Biochemist: The target is a DUF3316 domain-containing protein: MKTLILVTALTLSFQSLASPVREISSNTEIYIGITESRAEAYEQGVNTLQQLKLLTGNQAYKKLNLVNVSTVRNSVRVNDGRVYVDEFADADGSLKYQAKVKLSYSYKESGSNR

The starting nanobody, numbered sequentially along its chain, is: QVQLVESGGGMVQPGGSLRLSCAASGFKFSYYLMSWVRRAPGKGPEWVSYILSDGDTTIYADSVKGRFTISRDNAKNTLYLQMNSLKPEDTALYYCARLSFVGGRRFYYWGQGTQVTVSS

A model of the two together, with the target as the first chain:
Amino acid sequence: MKTLILVTALTLSFQSLASPVREISSNTEIYIGITESRAEAYEQGVNTLQQLKLLTGNQAYKKLNLVNVSTVRNSVRVNDGRVYVDEFADADGSLKYQAKVKLSYSYKESGSNR
Amino acid sequence: QVQLVESGGGMVQPGGSLRLSCAASGFKFSYYLMSWVRRAPGKGPEWVSYILSDGDTTIYADSVKGRFTISRDNAKNTLYLQMNSLKPEDTALYYCARLSFVGGRRFYYWGQGTQVTVSS
Repeated sequence: MKTLILVTALTLSFQSLASPVREISSNTEIYIGITESRAEAYEQGVNTLQQLKLLTGNQAYKKLNLVNVSTVRNSVRVNDGRVYVDEFADADGSLKYQAKVKLSYSYKESGSNR
Repeated sequence: QVQLVESGGGMVQPGGSLRLSCAASGFKFSYYLMSWVRRAPGKGPEWVSYILSDGDTTIYADSVKGRFTISRDNAKNTLYLQMNSLKPEDTALYYCARLSFVGGRRFYYWGQGTQVTVSS
């Protein structure tokens, strides 16, 4: 998972000693467990995405495991996402499926840990 | 097939407590967000609480925050609702529900419910 915008936000927060609070947008990927059917993988992935979209504020902050010390926790929100299912074969030739959720989220940068 | 069987309802006085249980079978319980929904006499269904599949993330309706606690035991396929400081307005048929999303719509699979009556 790459959070290029998160790194940029941390850099900008040190530049903004007297600046207004900034809102940061970022993306992440969440991988789900491996299943034996494509339908089950989509079911798990969609259920995971929909559960994440119910979260706001501190709950979203915790569930997304954000490590940004400049984050206003109650400002975290999940925007939207998509479910993808990867098919792969094990060495014995059996097919397996893994859902992943590609998710967009946002938060406000803070000068204190709140 | 999905089965949800609620229990633990009854009659209590205001200020009392009850613990509801819901036994789930016919699906992989640990994959799903679970919910309590209630229906008061003459009213439509009202969402009470959600608990995510991880068992740690909980969301409550404002009317029950601080009084009700949802929990789940994924090993026993069981959902719980601890209800404290009960009020007459909590009187309702309480349903255990599995919330699913298909084609952008919410679907509930729920049991027959368990009656909670709060009266003096």

Structural biologist: Every structure and outcome here comes from computational prediction, not measurement.

Biochemist: Should I prioritize p.Tyr31Phe + p.Leu52Arg when choosing which binders to make?

Structural biologist: Binder Tyr31, in CDR1, hydrogen-bonds to target Glu40 and rests against it and Gln44, while binder Leu52, in CDR2, lies against target Gln51 and Leu55. Deprioritize this pair, because predicted binding falls sharply. The variant has no reliable placement on the target, and this round cannot separate the two changes.

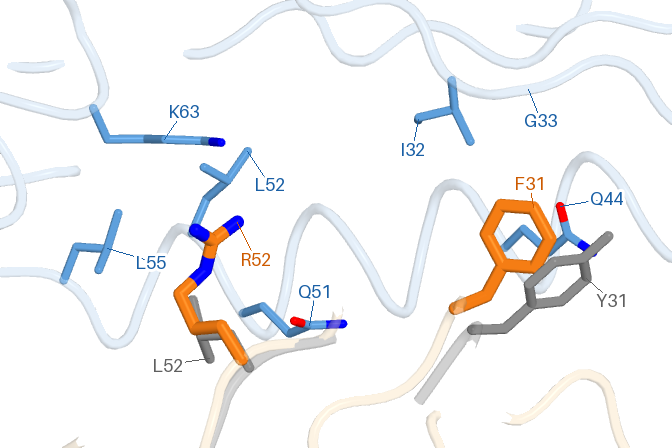
Binder p.Tyr31Phe + p.Leu52Arg near target Gln44, Gln51 and Leu55, with old side chains gray, new ones orange and target residues blue. These views use one predicted model apiece and draw its polar contacts as dashes; the text counts only contacts that most of the models share.

Biochemist: If p.Tyr31Arg alone replaces that ring beside target Glu40 and Gln44, do we lose predicted affinity?

Structural biologist: Yes, it falls, and the binding geometry becomes uncertain. Arginine might seem a natural partner for glutamate, but an aromatic ring probably suits this helical surface better than a flexible, charged chain.

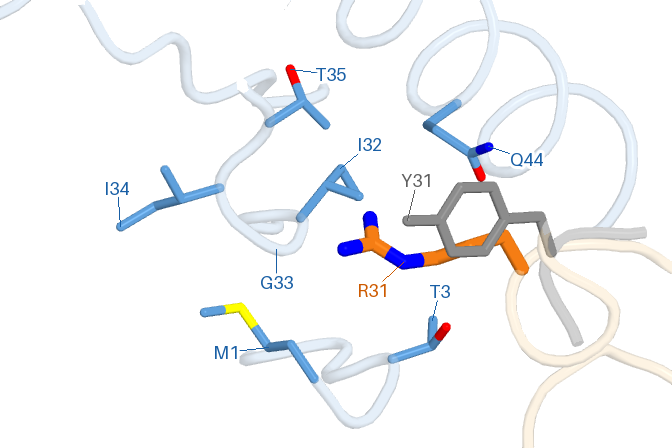
Binder p.Tyr31Arg, with target residues including Ile32, Thr35 and Gln44.

Biochemist: Where does p.Leu52Arg alone land relative to the baseline, still our starting design? It replaces the leucine touching target Gln51 and Leu55.

Structural biologist: Far below it in the predictions, with no dependable pose. This change is damaging by itself, plausibly because it brings a charge against the nonpolar side chain of target Leu55.

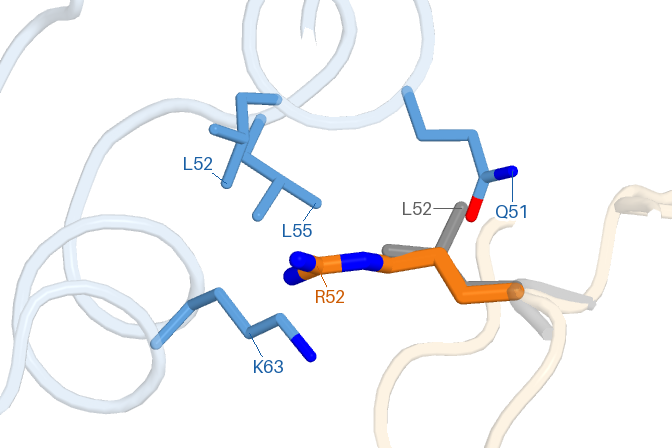
Binder p.Leu52Arg laid onto the baseline pose, beside target Gln51, Leu55 and Lys63.

Biochemist: Should I prioritize p.Leu52Ser + p.Thr58Ser?

Structural biologist: That replaces the same leucine along with binder Thr58, whose backbone hydrogen-bonds to target Gln59. No, modelled binding falls, and the contacts cannot be trusted. Serine can still make a backbone bond, so I suspect the loss of leucine's nonpolar bulk, though neither change is isolated.

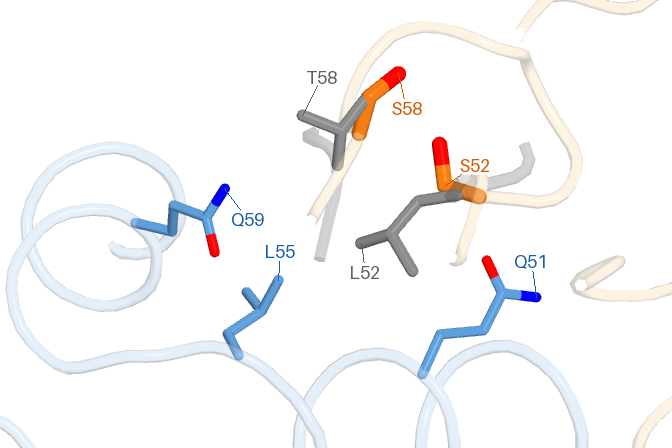
Binder p.Leu52Ser + p.Thr58Ser, with target Gln51, Leu55 and Gln59.

Biochemist: With p.Tyr31Thr + p.Leu33His, we replace the ring at target Glu40 and a CDR1 leucine resting on target Gln51. Should we expect to lose affinity?

Structural biologist: Yes, the predicted loss is large, and no convincing complex emerges. Two packing side chains give way to more polar ones, which may leave CDR1 fitting the helix poorly.

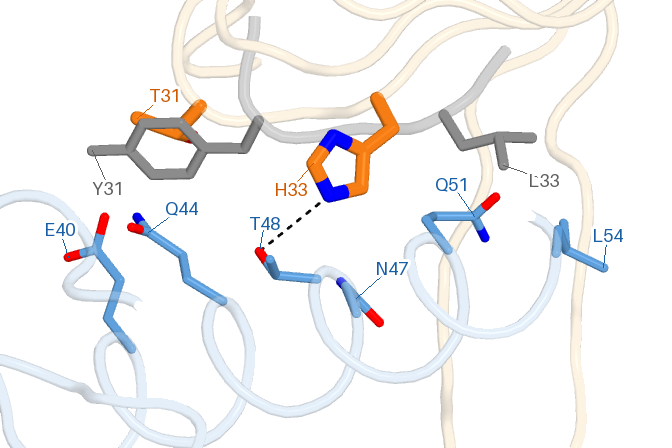
Binder p.Tyr31Thr + p.Leu33His, with target Glu40, Gln44, Asn47 and Gln51.

Biochemist: Where does p.Leu52Phe + p.Phe101Ser land?

Structural biologist: Binder Leu52 covers target Gln51 and Leu55, and Phe101, in CDR3, leans on target Gln50. The variant is predicted on par with the baseline and is not kept. In a shifted pose, binder Phe52 retains both of leucine's partners, while Ser101 only grazes target Gln50. Position 52 apparently accepts another hydrophobic residue, and the ring at 101 looks dispensable here.

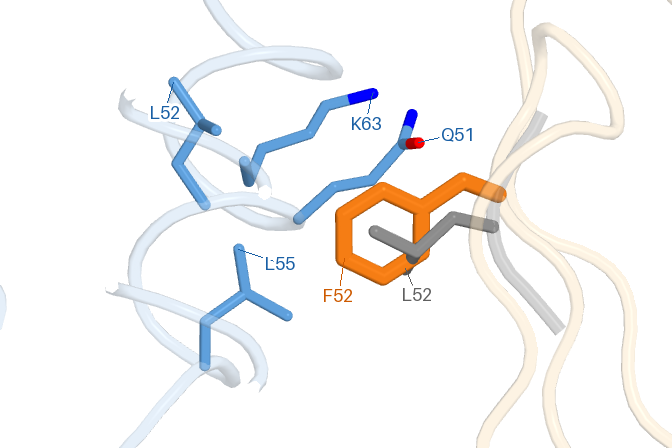
Binder p.Leu52Phe, with target Gln51, Leu55 and Lys63.

Biochemist: Is p.Leu33Asn + p.Leu52Lys worth prioritizing? Both binder leucines touch target Gln51, and the second also reaches Leu55.

Structural biologist: No, computed binding drops steeply, leaving no clear arrangement to inspect. That fits a preference for nonpolar side chains here, though I cannot apportion the loss.

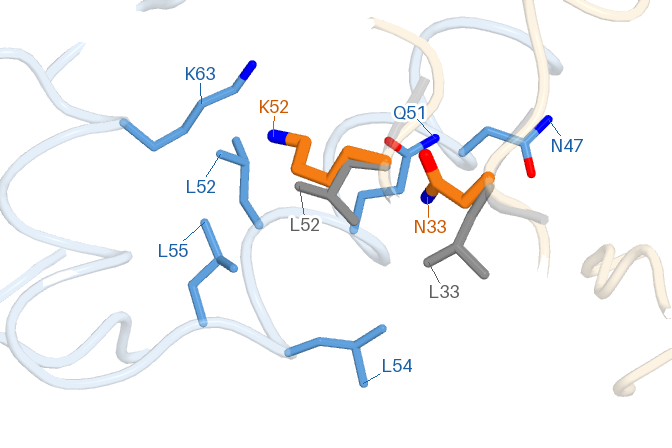
Binder p.Leu33Asn + p.Leu52Lys laid onto the baseline pose, near target Gln51, Leu54 and Leu55.

Biochemist: Does p.Thr57Val + p.Arg106Glu cost us predicted affinity?

Structural biologist: Binder Thr57, in CDR2, touches target Leu55, while Arg106, in CDR3, has no steady target partner. No, predicted affinity is kept, and the baseline stays. Binder Val57 now meets target Gln59, and binder Asp56 gains a salt bridge to target Lys63. Glu106 also stays out of steady contact, which may be why reversing that charge is tolerated.

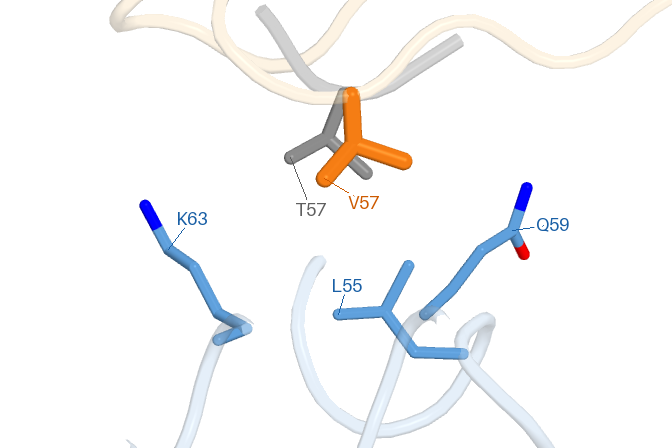
Binder p.Thr57Val, with target Leu55, Gln59 and Lys63.

Biochemist: Where does p.Asp54Trp + p.Phe101Gly land? Asp54, in CDR2, forms a salt bridge with target Lys63, and binder Phe101 contacts target Gln50.

Structural biologist: Below the baseline in the predictions, with an unresolved binding mode. Tryptophan cannot make that salt bridge, and glycine may loosen CDR3. Either could contribute.

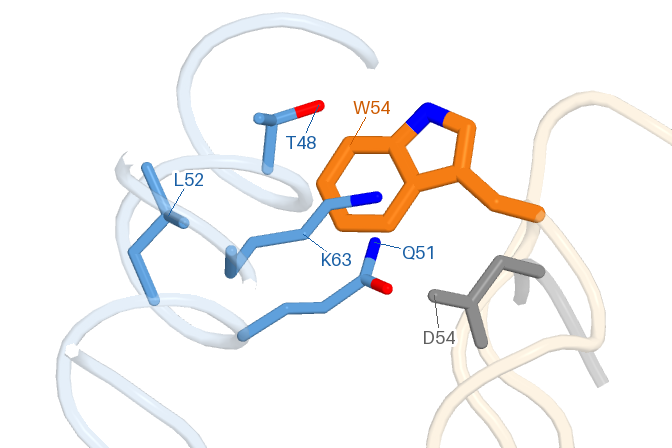
Binder p.Asp54Trp, with target Thr48, Gln51 and Lys63.

Biochemist: Should I put p.Tyr31Gln + p.Ser53Gln high on my list?

Structural biologist: Binder Tyr31 sits against target Glu40 and Gln44, and Ser53, in CDR2, hydrogen-bonds to target Gln51 through both backbone and side chain. No, expected binding is far weaker, and no pose is credible. Besides the missing ring, a longer side chain at 53 might disrupt those close bonds.

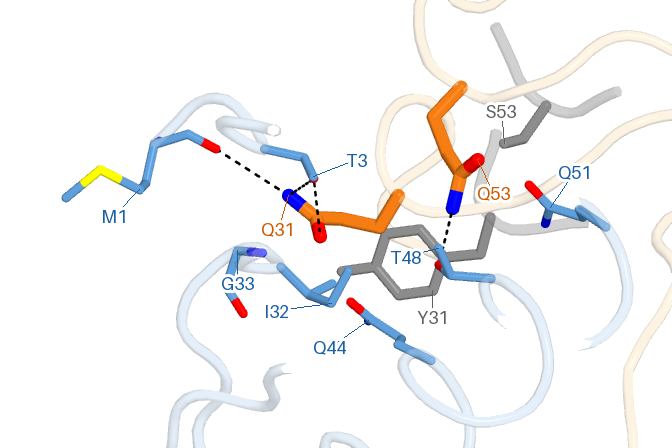
Binder p.Tyr31Gln + p.Ser53Gln, with target residues including Gln44, Thr48 and Gln51.

Biochemist: If we make p.Ile59Val + p.Phe101Pro, do we lose predicted affinity? Ile59, in CDR2, rests on target Leu54, and binder Phe101 on target Gln50.

Structural biologist: No, we are predicted to gain it, and both changes enter the baseline. The pose shifts: binder Pro101 sits against target Gln50, binder Val59 just brushes target Gln59, and binder Tyr31 stops packing against target Glu40. Proline may stiffen CDR3 favorably, but the contacts show no obvious gain and neither change can take sole credit.

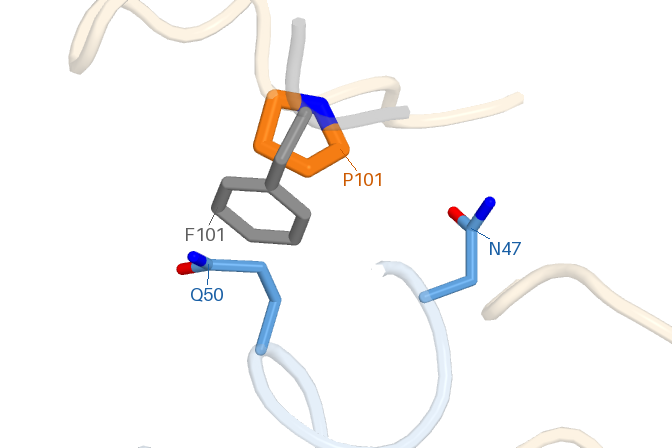
Binder p.Phe101Pro, with target Asn47 and Gln50.

Biochemist: Where does p.Tyr32Gln + p.Tyr50Phe land against this new baseline?

Structural biologist: Tyr32, in CDR1, hydrogen-bonds to target Glu43 and lies against Asn47, while Tyr50, in CDR2, skims target Leu54. The prediction puts the variant below the baseline. Binder Gln32 only grazes target Asn47 and Gln51, and binder Phe50 has no lasting contact. The pose moves, restoring contacts from binder Tyr31 to target Glu40 and from binder Thr57 to target Leu55, but these apparently cannot offset the losses.

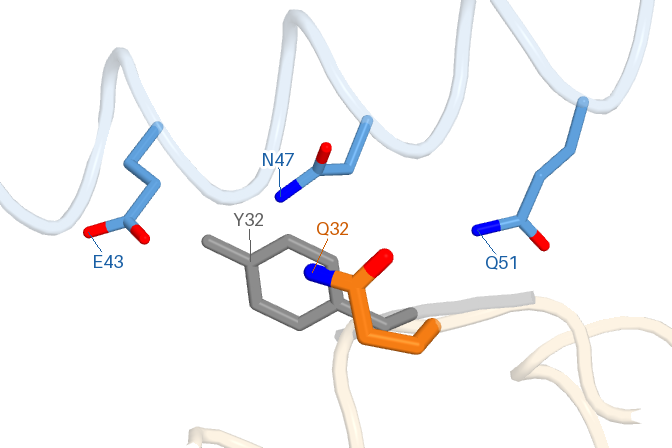
Binder p.Tyr32Gln, with target Glu43, Asn47 and Gln51.

Biochemist: Should I prioritize p.Tyr32Trp + p.Ser53Gly, which replaces the side chains bonding to target Glu43 and Gln51?

Structural biologist: No, predicted binding falls a long way, and the binder's placement is uncertain. Both hydroxyl groups disappear, so lost hydrogen bonds are a reasonable guess, although tryptophan's bulk could also matter.

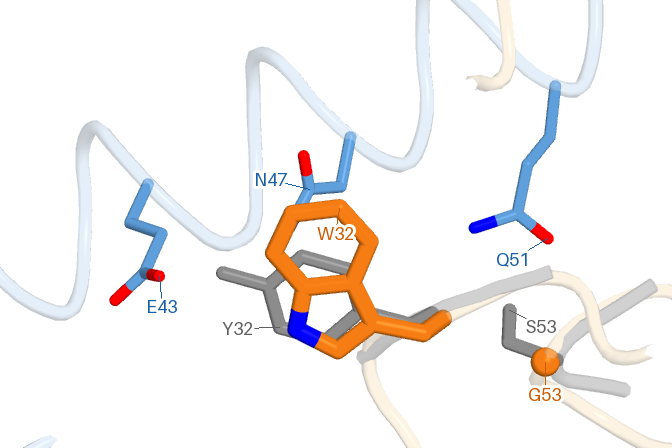
Binder p.Tyr32Trp + p.Ser53Gly, with target Glu43, Asn47 and Gln51.

Biochemist: Do we lose modelled affinity with p.Leu33Lys + p.Val59Thr?

Structural biologist: Binder Leu33 presses against target Gln51, whereas binder Val59 hardly reaches target Gln59. Yes, modelled affinity falls greatly, with no trustworthy complex. I suspect the charge introduced at a packing position, but this round does not isolate the lysine.

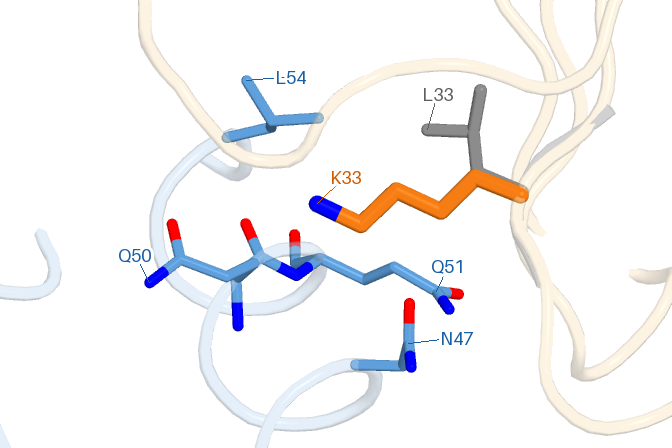
Binder p.Leu33Lys laid onto the baseline pose, near target Asn47, Gln50, Gln51 and Leu54.

Biochemist: Where does p.Tyr31Phe land by itself?

Structural biologist: In the current baseline, binder Tyr31 lies against target Glu43 and Gln44 and makes a backbone hydrogen bond to Gln51. The variant is predicted above the baseline and replaces it. The pose adjusts, and Phe31 keeps those contacts while adding packing against target Glu40. The ring seems to be what matters, since the hydroxyl's bond to Glu40 is already absent before this change.

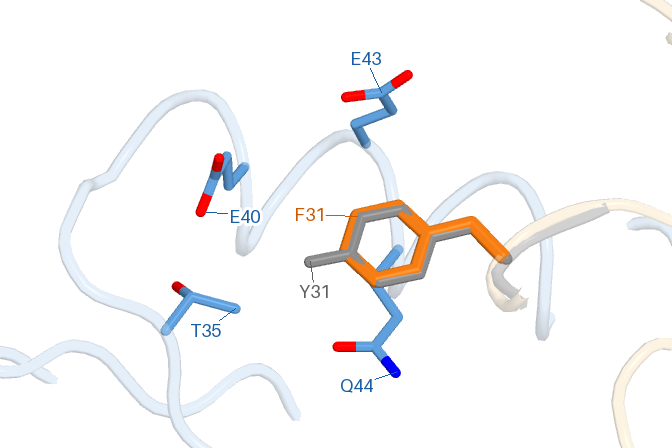
Binder p.Tyr31Phe, with target Thr35, Glu40, Glu43 and Gln44.

Biochemist: Should I prioritize p.Val102Lys? That CDR3 valine has no persistent target contact.

Structural biologist: There is no particular reason to, as predicted binding is about unchanged, so the baseline keeps valine. Binder Pro101 picks up a contact with target Asn47, but the lysine finds no steady partner, which probably explains the indifference.

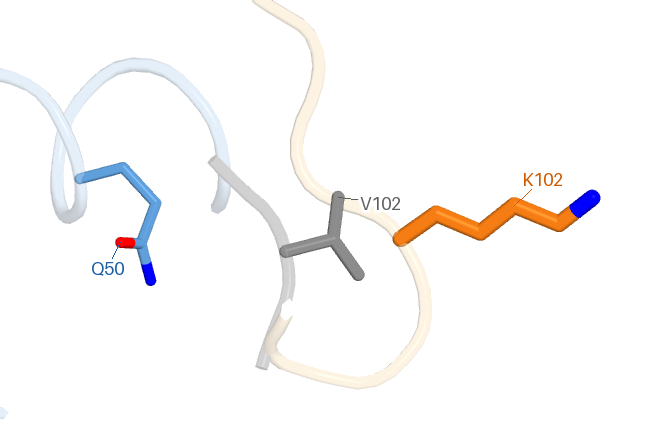
Binder p.Val102Lys, with target Gln50.

Biochemist: If we make p.Phe31Gln + p.Pro101Thr, does computed affinity suffer? The ring covers target Glu40, Glu43 and Gln44, and the proline meets target Gln50.

Structural biologist: Yes, the computed drop is large, and no well-defined pose remains. That agrees with an aromatic preference at binder position 31, though losing proline's rigidity may contribute.

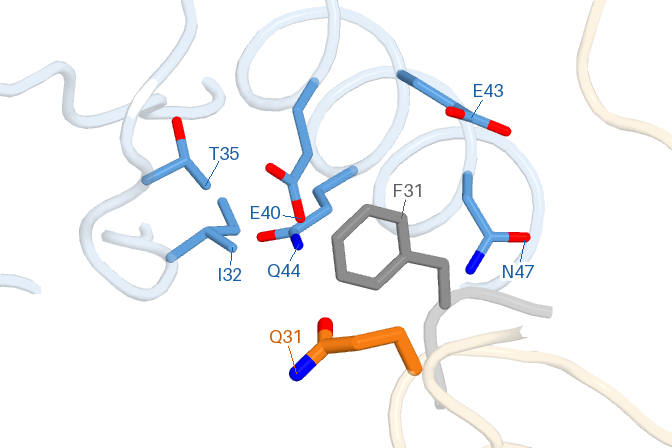
Binder p.Phe31Gln, with target residues including Glu40, Glu43 and Gln44.

Biochemist: Where does p.Tyr50Thr land? That binder tyrosine lightly touches target Leu54.

Structural biologist: Below the baseline, by prediction. Thr50 makes no steady target contact. So faint an original contact hardly explains the loss, and the tyrosine may also support the neighboring binder loops.

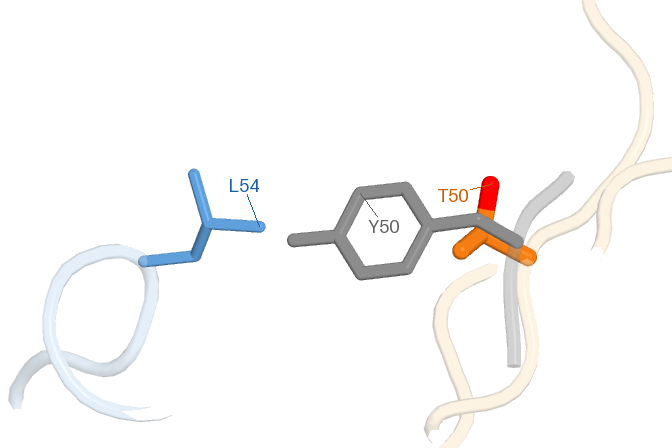
Binder p.Tyr50Thr, with target Leu54.

Biochemist: Should I prioritize p.Val102Lys + p.Tyr108Asp? Neither of these CDR3 residues consistently touches the target.

Structural biologist: Yes, predicted binding rises, and both changes are kept. Neither new side chain holds the target, but binder Tyr50 now settles against target Leu54, and binder Leu99 against target Gln51 and Leu54, while binder Pro101 loses its packing with target Gln50. Since p.Val102Lys alone is neutral, p.Tyr108Asp seems to matter, alone or with the lysine, perhaps by repositioning CDR3.

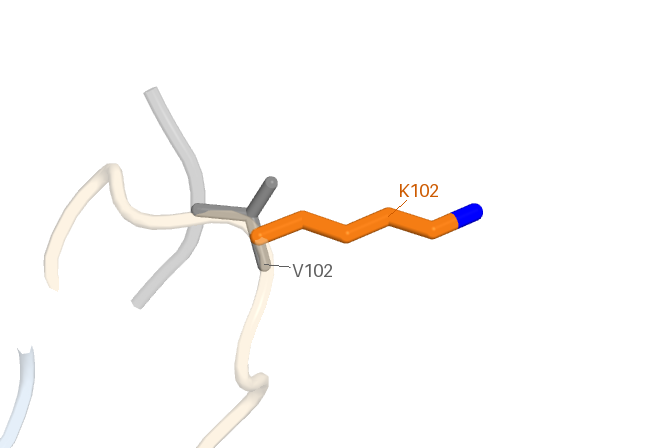
Binder p.Val102Lys, with the old binder laid onto the new pose and no target residue close enough to draw.

Biochemist: Which design is best overall?

Structural biologist: The one carrying p.Tyr31Phe + p.Ile59Val + p.Phe101Pro + p.Val102Lys + p.Tyr108Asp. It ranks far above the start, with a confidently predicted interface, and its sequence is: QVQLVESGGGMVQPGGSLRLSCAASGFKFSFYLMSWVRRAPGKGPEWVSYILSDGDTTVYADSVKGRFTISRDNAKNTLYLQMNSLKPEDTALYYCARLSPKGGRRFDYWGQGTQVTVSS

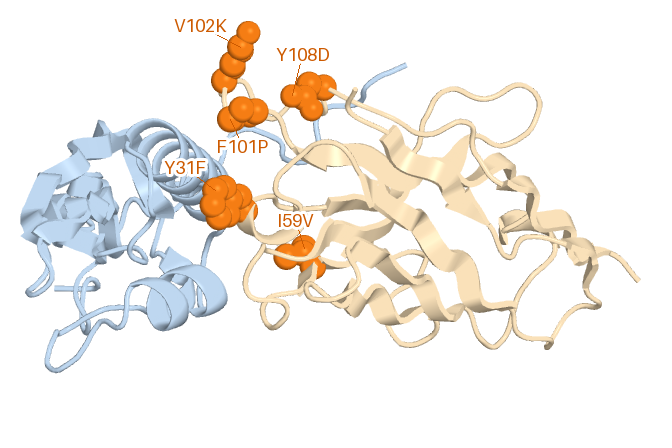
The whole final complex, with the target pale blue, the binder pale orange and side chains that differ from the start as orange spheres.

Biochemist: What does this target want from a binder?

Structural biologist: The predictions favor aromatic and hydrophobic side chains laid along a mostly helical surface, with polar bonds among them. In CDR1, that means Phe31 against target Glu40, Glu43 and Gln44, and Tyr32 bonding to target Glu43. Target Gln51 looks central, flanked by binder Leu33, Leu52 and Leu99 and hydrogen-bonded by the small Ser53. Target Leu54 is covered by binder Tyr50, Leu99 and Arg105, and target Leu55 by binder Leu52 and Thr57.

Around them, binder Lys28 and Asp54 form salt bridges with target Glu40 and Lys63, respectively. The backbone of binder Thr58 bonds to target Gln59, and binder Arg105 bonds to the backbone of target Lys53.

The predictions most directly disfavor arginine at binder position 52 or 31 and threonine at 50. Paired changes also caution against polar residues at 33 and against replacing Tyr32, Ser53 or Asp54. There is more latitude at 57 and in parts of CDR3, where even residues without steady target contact may improve predicted binding.